A methionine on one helix of the target, an ATPase from Bacillales, lies against two helices of the starting minibinder. The site extends from there across hydrophobic strands to loops bearing acidic residues. All structures and changes in binding described here come from computation, not measurement.

Target sequence: MAESNVKNSMTQTVEGNNLIFTRVFDAPRDLVFQVLSESEHLKNWWGPNHWTLPVSKMDFREGGSWHYCMESPDGDMKSWGKSFYKEIVEPERIVYEDFFSDEEGTINETMPGMKVILTLIEHEGKTKIVSHTQFSSEEALKSVLDMGVVQGFTETWDKLEAHLERIQ

Starting binder: MLPFPLIPYLMHAVNSEEGFRKLMKLLREEIEALREMLSKVDPDSEEGKRIKKQIKTVRKMLKYFKKQFKKNKKKFGSEEFLDQ

Structure prediction before any mutation:
Amino acid sequence: MAESNVKNSMTQTVEGNNLIFTRVFDAPRDLVFQVLSESEHLKNWWGPNHWTLPVSKMDFREGGSWHYCMESPDGDMKSWGKSFYKEIVEPERIVYEDFFSDEEGTINETMPGMKVILTLIEHEGKTKIVSHTQFSSEEALKSVLDMGVVQGFTETWDKLEAHLERIQ
Amino acid sequence: MLPFPLIPYLMHAVNSEEGFRKLMKLLREEIEALREMLSKVDPDSEEGKRIKKQIKTVRKMLKYFKKQFKKNKKKFGSEEFLDQ
Repeated sequence: MAESNVKNSMTQTVEGNNLIFTRVFDAPRDLVFQVLSESEHLKNWWGPNHWTLPVSKMDFREGGSWHYCMESPDGDMKSWGKSFYKEIVEPERIVYEDFFSDEEGTINETMPGMKVILTLIEHEGKTKIVSHTQFSSEEALKSVLDMGVVQGFTETWDKLEAHLERIQ
Repeated sequence: MLPFPLIPYLMHAVNSEEGFRKLMKLLREEIEALREMLSKVDPDSEEGKRIKKQIKTVRKMLKYFKKQFKKNKKKFGSEEFLDQ
């Protein structure tokens, strides 16, 4: 029924405590990698519809970090996060752990984060992104699924697609 | 229990009473879990201060989503009950 609203739709798979998204983007892999790894690009697409990324402090290297603030559409809520880059193999793989943080960049290490593996695969001149997110437990994953996290990620990846279209 | 920087991605939970109730329950449970952790440490330690700050942050999130649910309920109610 919804085929007219997606030409490269996102698919999702759940395996235990892992959530996997796959989507083909109409852009070369080097460009997609750049768009995932630079604050200037991230500020244009990161987050669900109408959320913004007013703060993005990125040290994009293995052992580096990404400290960021997402802001709600009405400006009333700020959500701080901090990612730690574990592995970067340009242009094909980014592995990071993502945590809740404060505006100073402090995380509570006793609170569970999540591990994300982004894999970029060349696909007939385009790029397939496979996002593998490992949650702390199956129950943690089920909770966010029940609350509609997939729609939030779909909106985000639609914005990524639109951004890639604009800069080509 | 709640993972963490995904909260903005849960904004669609407040589009229904069921989703809103689930989100409120999880945020309250997170506050209770954080209070339990706080009771096991010196509240004036660096760890205690961090836990207090996290409780405050989760309370702000709860307040925000209550506001969004009320806004959405008014919008949907108007669309469903705007007759007469």

The first mutant combines L6V and Y9W in the binder's first helix. Leu6 touches target Met114, Phe135 and Phe153, while Tyr9 hydrogen-bonds to target Trp46 amid Gly47, Pro48, Met70, Gly152 and Phe153. Computed for this pair: tighter binding than the starting design. Val6 gives up Phe135, and Trp9 keeps the tyrosine's neighbors but hydrogen-bonds to Thr156 instead. The larger ring may fill this hydrophobic pocket better, though neither edit is isolated. Both carry forward as the running best.

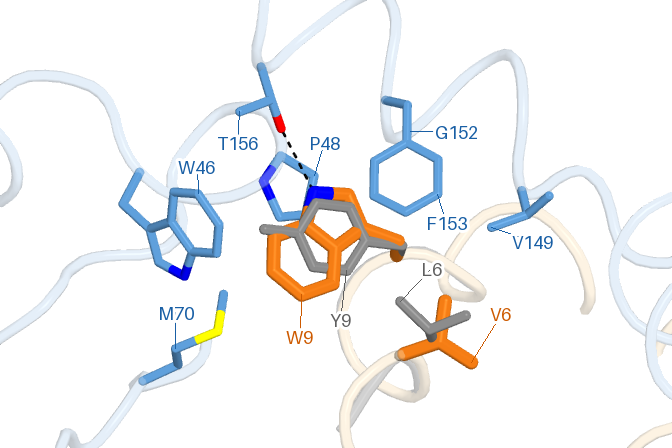
Y9W and L6V near target Trp46, Phe153 and Thr156, with old side chains gray, new ones orange and target residues blue. Each close-up shows one of several predicted models, with close polar atoms joined by dashes; only those that persist from model to model count as bonds in the text.

L2I and A13R alter Leu2, which grazes target Pro112 and Val144, and Ala13, which rests on target Met147 and shares a backbone hydrogen bond with it. Modeling suggests that the binder loses affinity. Ile2 meets Val144 and Arg13 bonds to the Met147 backbone, but binder His12 loses its hydrogen bond to target Glu155. The long arginine may disturb the helix's seating.

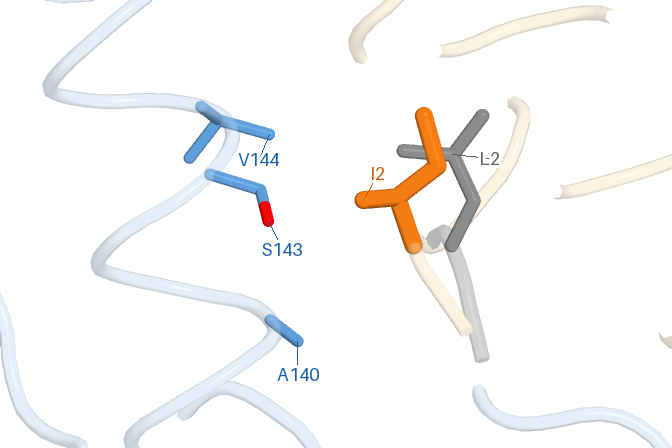
L2I beside target Ala140, Ser143 and Val144.

F4L and W9H change Phe4, which lies on target Phe100 and Met111, and the pocket-filling Trp9. This mutant's predicted binding is on par with that of the running best. Leu4 retains both partners, and His9 keeps the Thr156 hydrogen bond and most of the pocket, suggesting that a smaller ring can serve. Neither edit is kept.

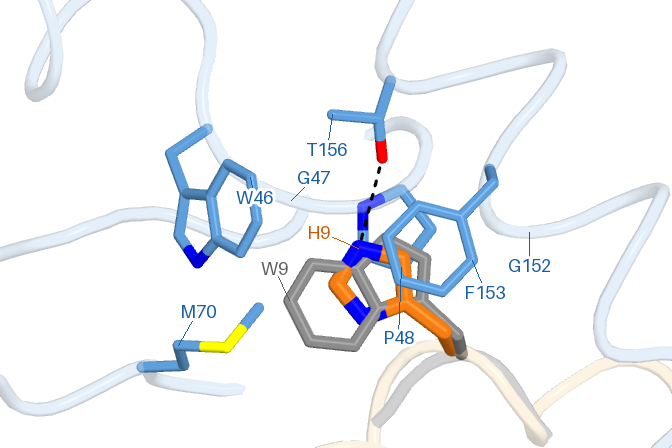
W9H among target Trp46, Pro48, Phe153 and Thr156.

L26M and T57I replace Leu26, against target Met147, and Thr57, against target Phe100. Introducing them leaves computed affinity about unchanged. Both contacts survive and Met26 also reaches Ser143, so these positions appear to accept other nonpolar side chains. Neither is adopted.

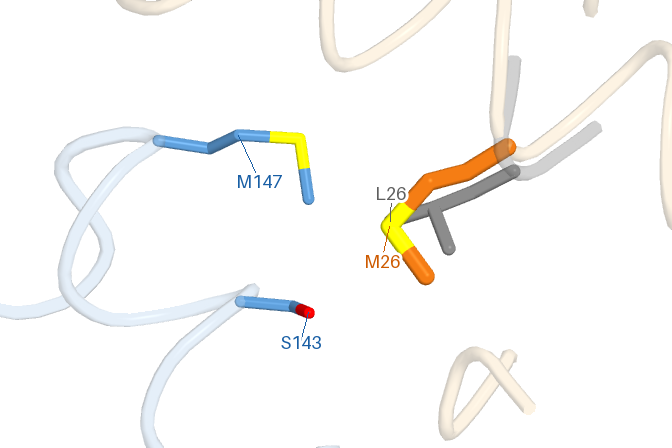
L26M with target Ser143 and Met147.

A13V and Y64I affect Ala13, on target Met147, and Tyr64, which the third helix lays against target Ser72, Asp76 and Met77. Together they are predicted to weaken the interaction greatly. The mutant cannot be placed reliably on the target, so its contacts offer no explanation. Both new residues are beta-branched, which generally suits helices poorly.

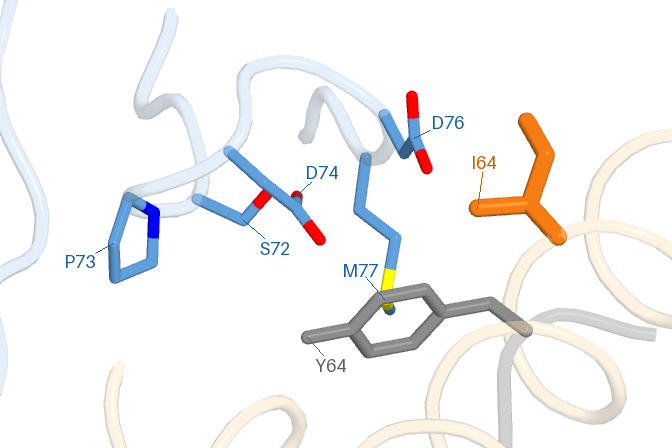
The Y64I site by target Ser72, Asp76 and Met77.

K67Y replaces a lysine that forms a salt bridge with target Asp76. The computed result is weaker binding. Tyr67 finds no lasting partner, and the lost charge pairing with this acidic loop is the likely cost.

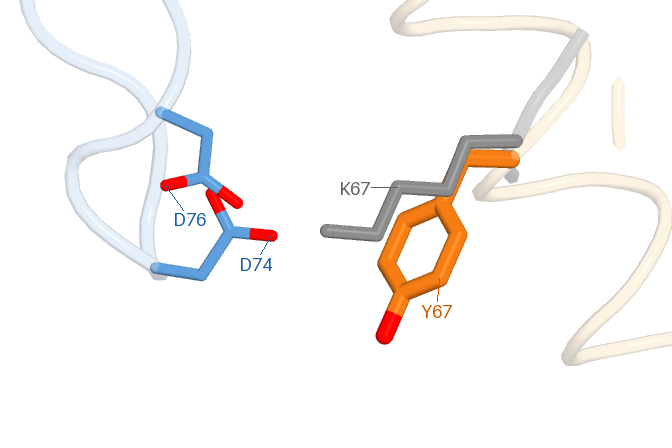
K67Y near target Asp74 and Asp76.

P5L and I7M change Pro5, which sits on target Asp98, Phe99 and Phe100, and Ile7, which brushes target Met77. In the model, the binder loses much of its affinity. Leu5 trades Phe100 for Met114, Met7 has no stable contact, and binder Phe65 leaves Met77. Leucine may be too bulky against these strands, although I7M could contribute.

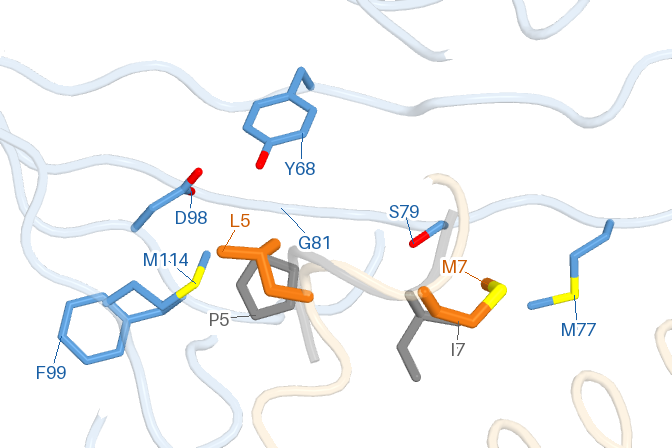
P5L and I7M with target Met77, Asp98, Phe99 and Met114.

A13L and R50A replace Ala13, on target Met147, and Arg50, on target Thr106. Binding is expected to be weaker than that of the running best. Leu13 touches Met147 without the backbone hydrogen bond, and Ala50 only skims Asn108. Binder Pro5 and Pro8 also lose contacts, consistent with extra bulk at position 13 shifting the helix.

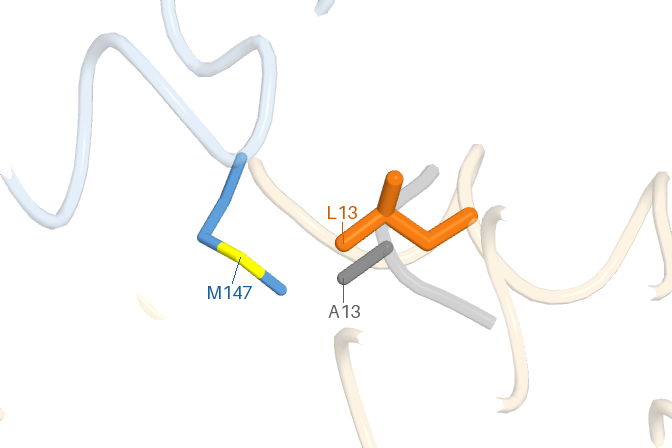
A13L next to target Met147.

The next mutant pairs F4L, at the contact with target Phe100 and Met111, with L23R, where leucine lies on target Met147. These edits decrease predicted affinity. Leu4 keeps only Phe100. Arg23 bonds to the Met147 backbone, but binder Ala13 loses its packing there and Lys22 its salt bridge to target Asp146. Since F4L appeared earlier in a neutral pair, the charge in this nonpolar cluster is the likelier cause.

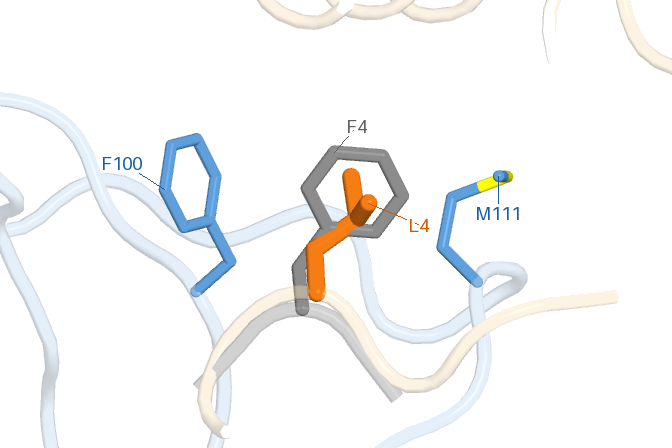
F4L with target Phe100 and Met111.

G19M and K22R alter Gly19, which scarcely reaches target Met147, and Lys22, which touches Met147 and pairs with Asp146. The modeled interaction is essentially unaffected. Arg22 preserves the salt bridge, while Met19 gains packing on Met147 as Ala13 loses it, perhaps an even exchange. The running best stands.

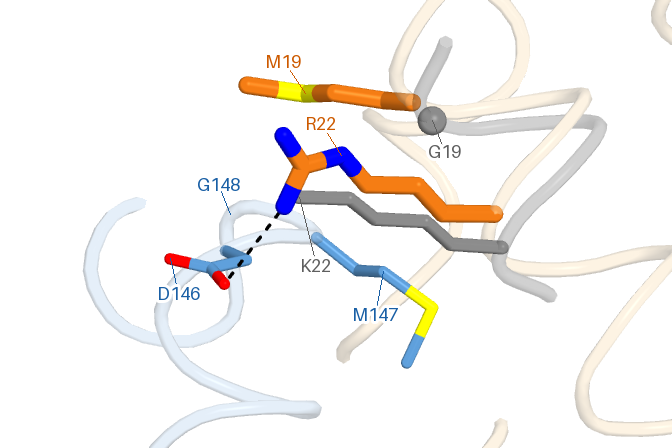
K22R and G19M beside target Asp146 and Met147.

A13F and K22L replace Ala13 and Lys22, both on target Met147, the lysine also paired with Asp146. The computation gives far weaker binding. Leu22 retains only Met147, while Phe13 leaves it for target Pro48, Gln151, Gly152 and Glu155. The pose changes, plausibly because the ring cannot fit where alanine sat.

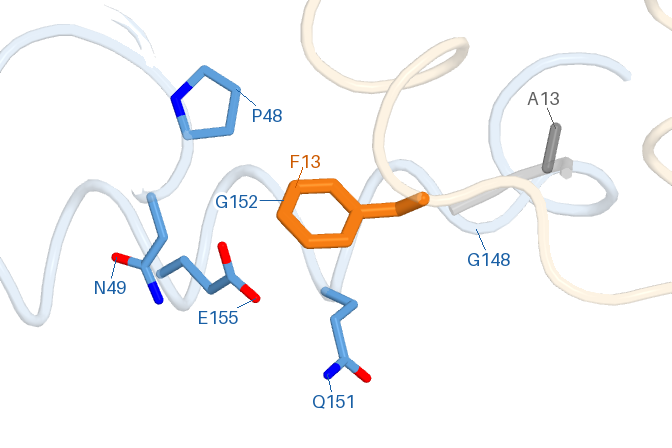
A13F near target Pro48, Gln151 and Glu155, with the old binder laid onto the new pose.

Y64H changes only the tyrosine spanning target Ser72, Asp76 and Met77. Modeling indicates a large loss of affinity. His64 reaches just Met77. This loop appears to need tyrosine's broad ring, which would also fit the result for the mutant containing Y64I.

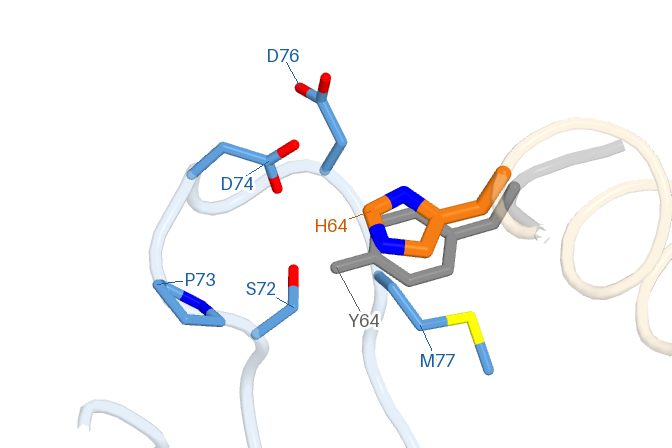
Y64H with target Ser72, Asp76 and Met77.

I51V shortens a side chain in marginal contact with target Asn108. Predicted binding roughly matches that of the running best. Val51 makes no persistent contact and binder Arg50 leaves target Thr106, suggesting that this edge contributes little. The edit is not retained.

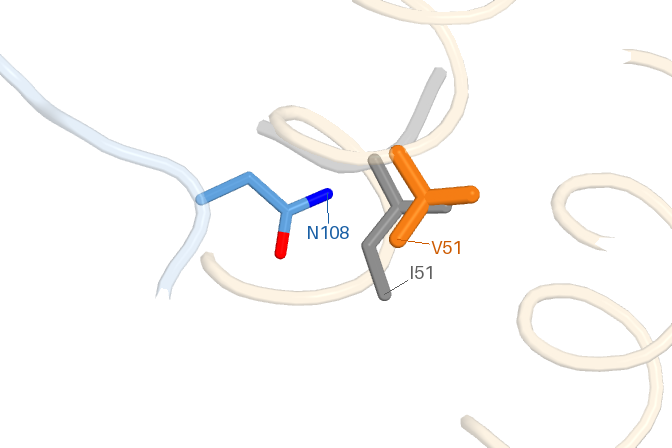
I51V near target Asn108.

K22E and K53L remove two salt-bridging lysines: Lys22 pairs with target Asp146, and Lys53 with target Asp102 and Glu104. Introducing them lowers computed affinity. Glu22 still touches Met147, and Leu53 only grazes Asp102. Placing a carboxylate near Asp146 may be unfavorable, but its effect cannot be separated from the lost bridges.

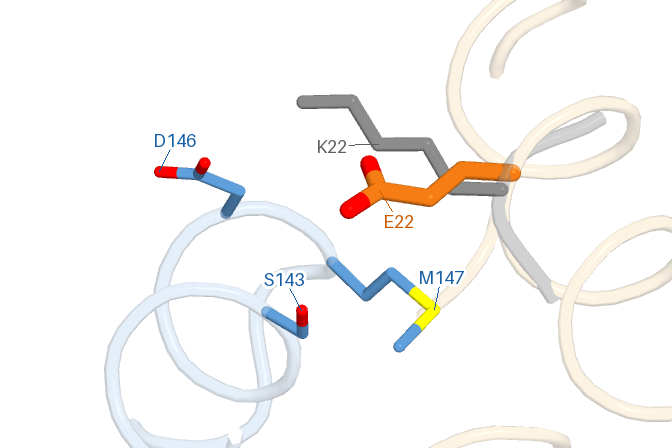
K22E with target Ser143, Asp146 and Met147.

P5S and K22L replace Pro5, on target Asp98, Phe99 and Phe100, and Lys22, by target Asp146 and Met147. The pair is predicted to strengthen the interaction. Ser5 hydrogen-bonds to Asp98 and stays on Phe100, Leu22 lies on Met147, and binder His12 gains a hydrogen bond to target Gln151. A small hydroxyl side chain plausibly suits the aspartate, and leucine the methionine, though their shares are unresolved. The Asp146 bridge thus seems dispensable, which points to A13F in the earlier K22L mutant. Both edits join the running best.

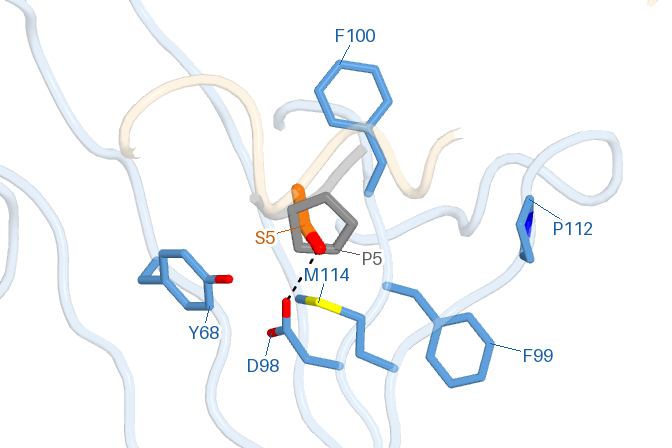
P5S among target Tyr68, Asp98, Phe99 and Phe100.

L10Q changes a leucine nestled against target Val144, Met147 and Val149. Computed for this edit: much weaker binding. Gln10 loses Val149, and the His12 bond to Gln151 disappears. A polar amide probably pays a desolvation penalty in this hydrophobic patch.

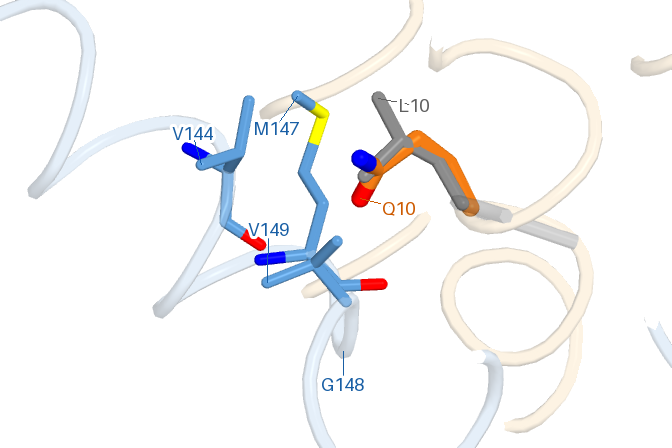
L10Q with target Val144, Met147 and Val149.

M1K replaces the binder's N-terminal methionine, which rests on target Pro112. Modeling suggests that the binder gains affinity. Lys1 keeps that contact and adds a hydrogen bond to the backbone of target Thr110, which may secure the chain's end. The edit is kept.

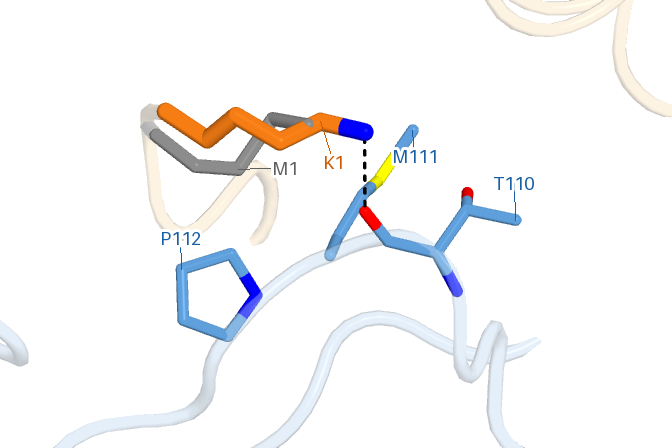
M1K beside target Thr110, Met111 and Pro112.

The best design overall carries M1K, P5S, L6V, Y9W and K22L. It is predicted to bind far better than the starting design, with a confidently modeled interface.

Final binder: KLPFSVIPWLMHAVNSEEGFRLLMKLLREEIEALREMLSKVDPDSEEGKRIKKQIKTVRKMLKYFKKQFKKNKKKFGSEEFLDQ

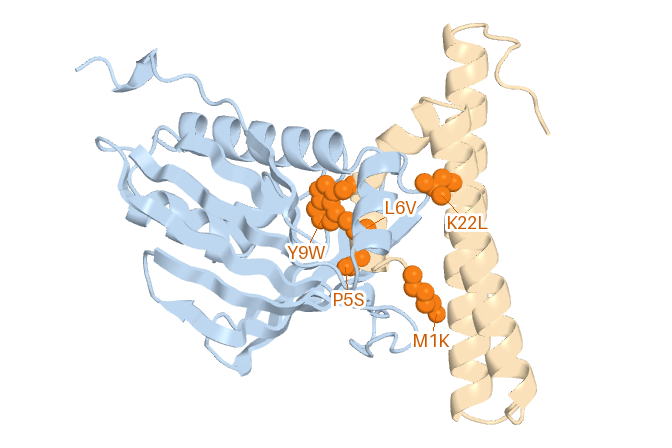
The final complex, with the target pale blue, the binder pale orange and side chains that differ from the start as orange spheres.

The predictions favor a first helix seated closely on the target. Binder position 9 suits an aromatic ring that fills the pocket by target Trp46 and Phe153 and hydrogen-bonds to Thr156. Position 10 needs a hydrophobic side chain, and position 13 is best left as alanine, since every mutant enlarging it fared worse, though always alongside another edit. Nonpolar residues at binder positions 22, 23 and 26 complete the cover of target Met147. Near the N-terminus, the models favor serine at position 5 facing target Asp98, accompanied by valine at 6, and lysine at 1 reaching the Thr110 backbone. On the third helix, they favor Tyr64 against the target loop and a positive charge at 67 opposite Asp76. The changes to avoid are polarity at 10, a smaller ring at 64 and loss of the charge at 67, and probably also bulk at 5 or 13, arginine at 23 and an acidic residue facing target Asp146.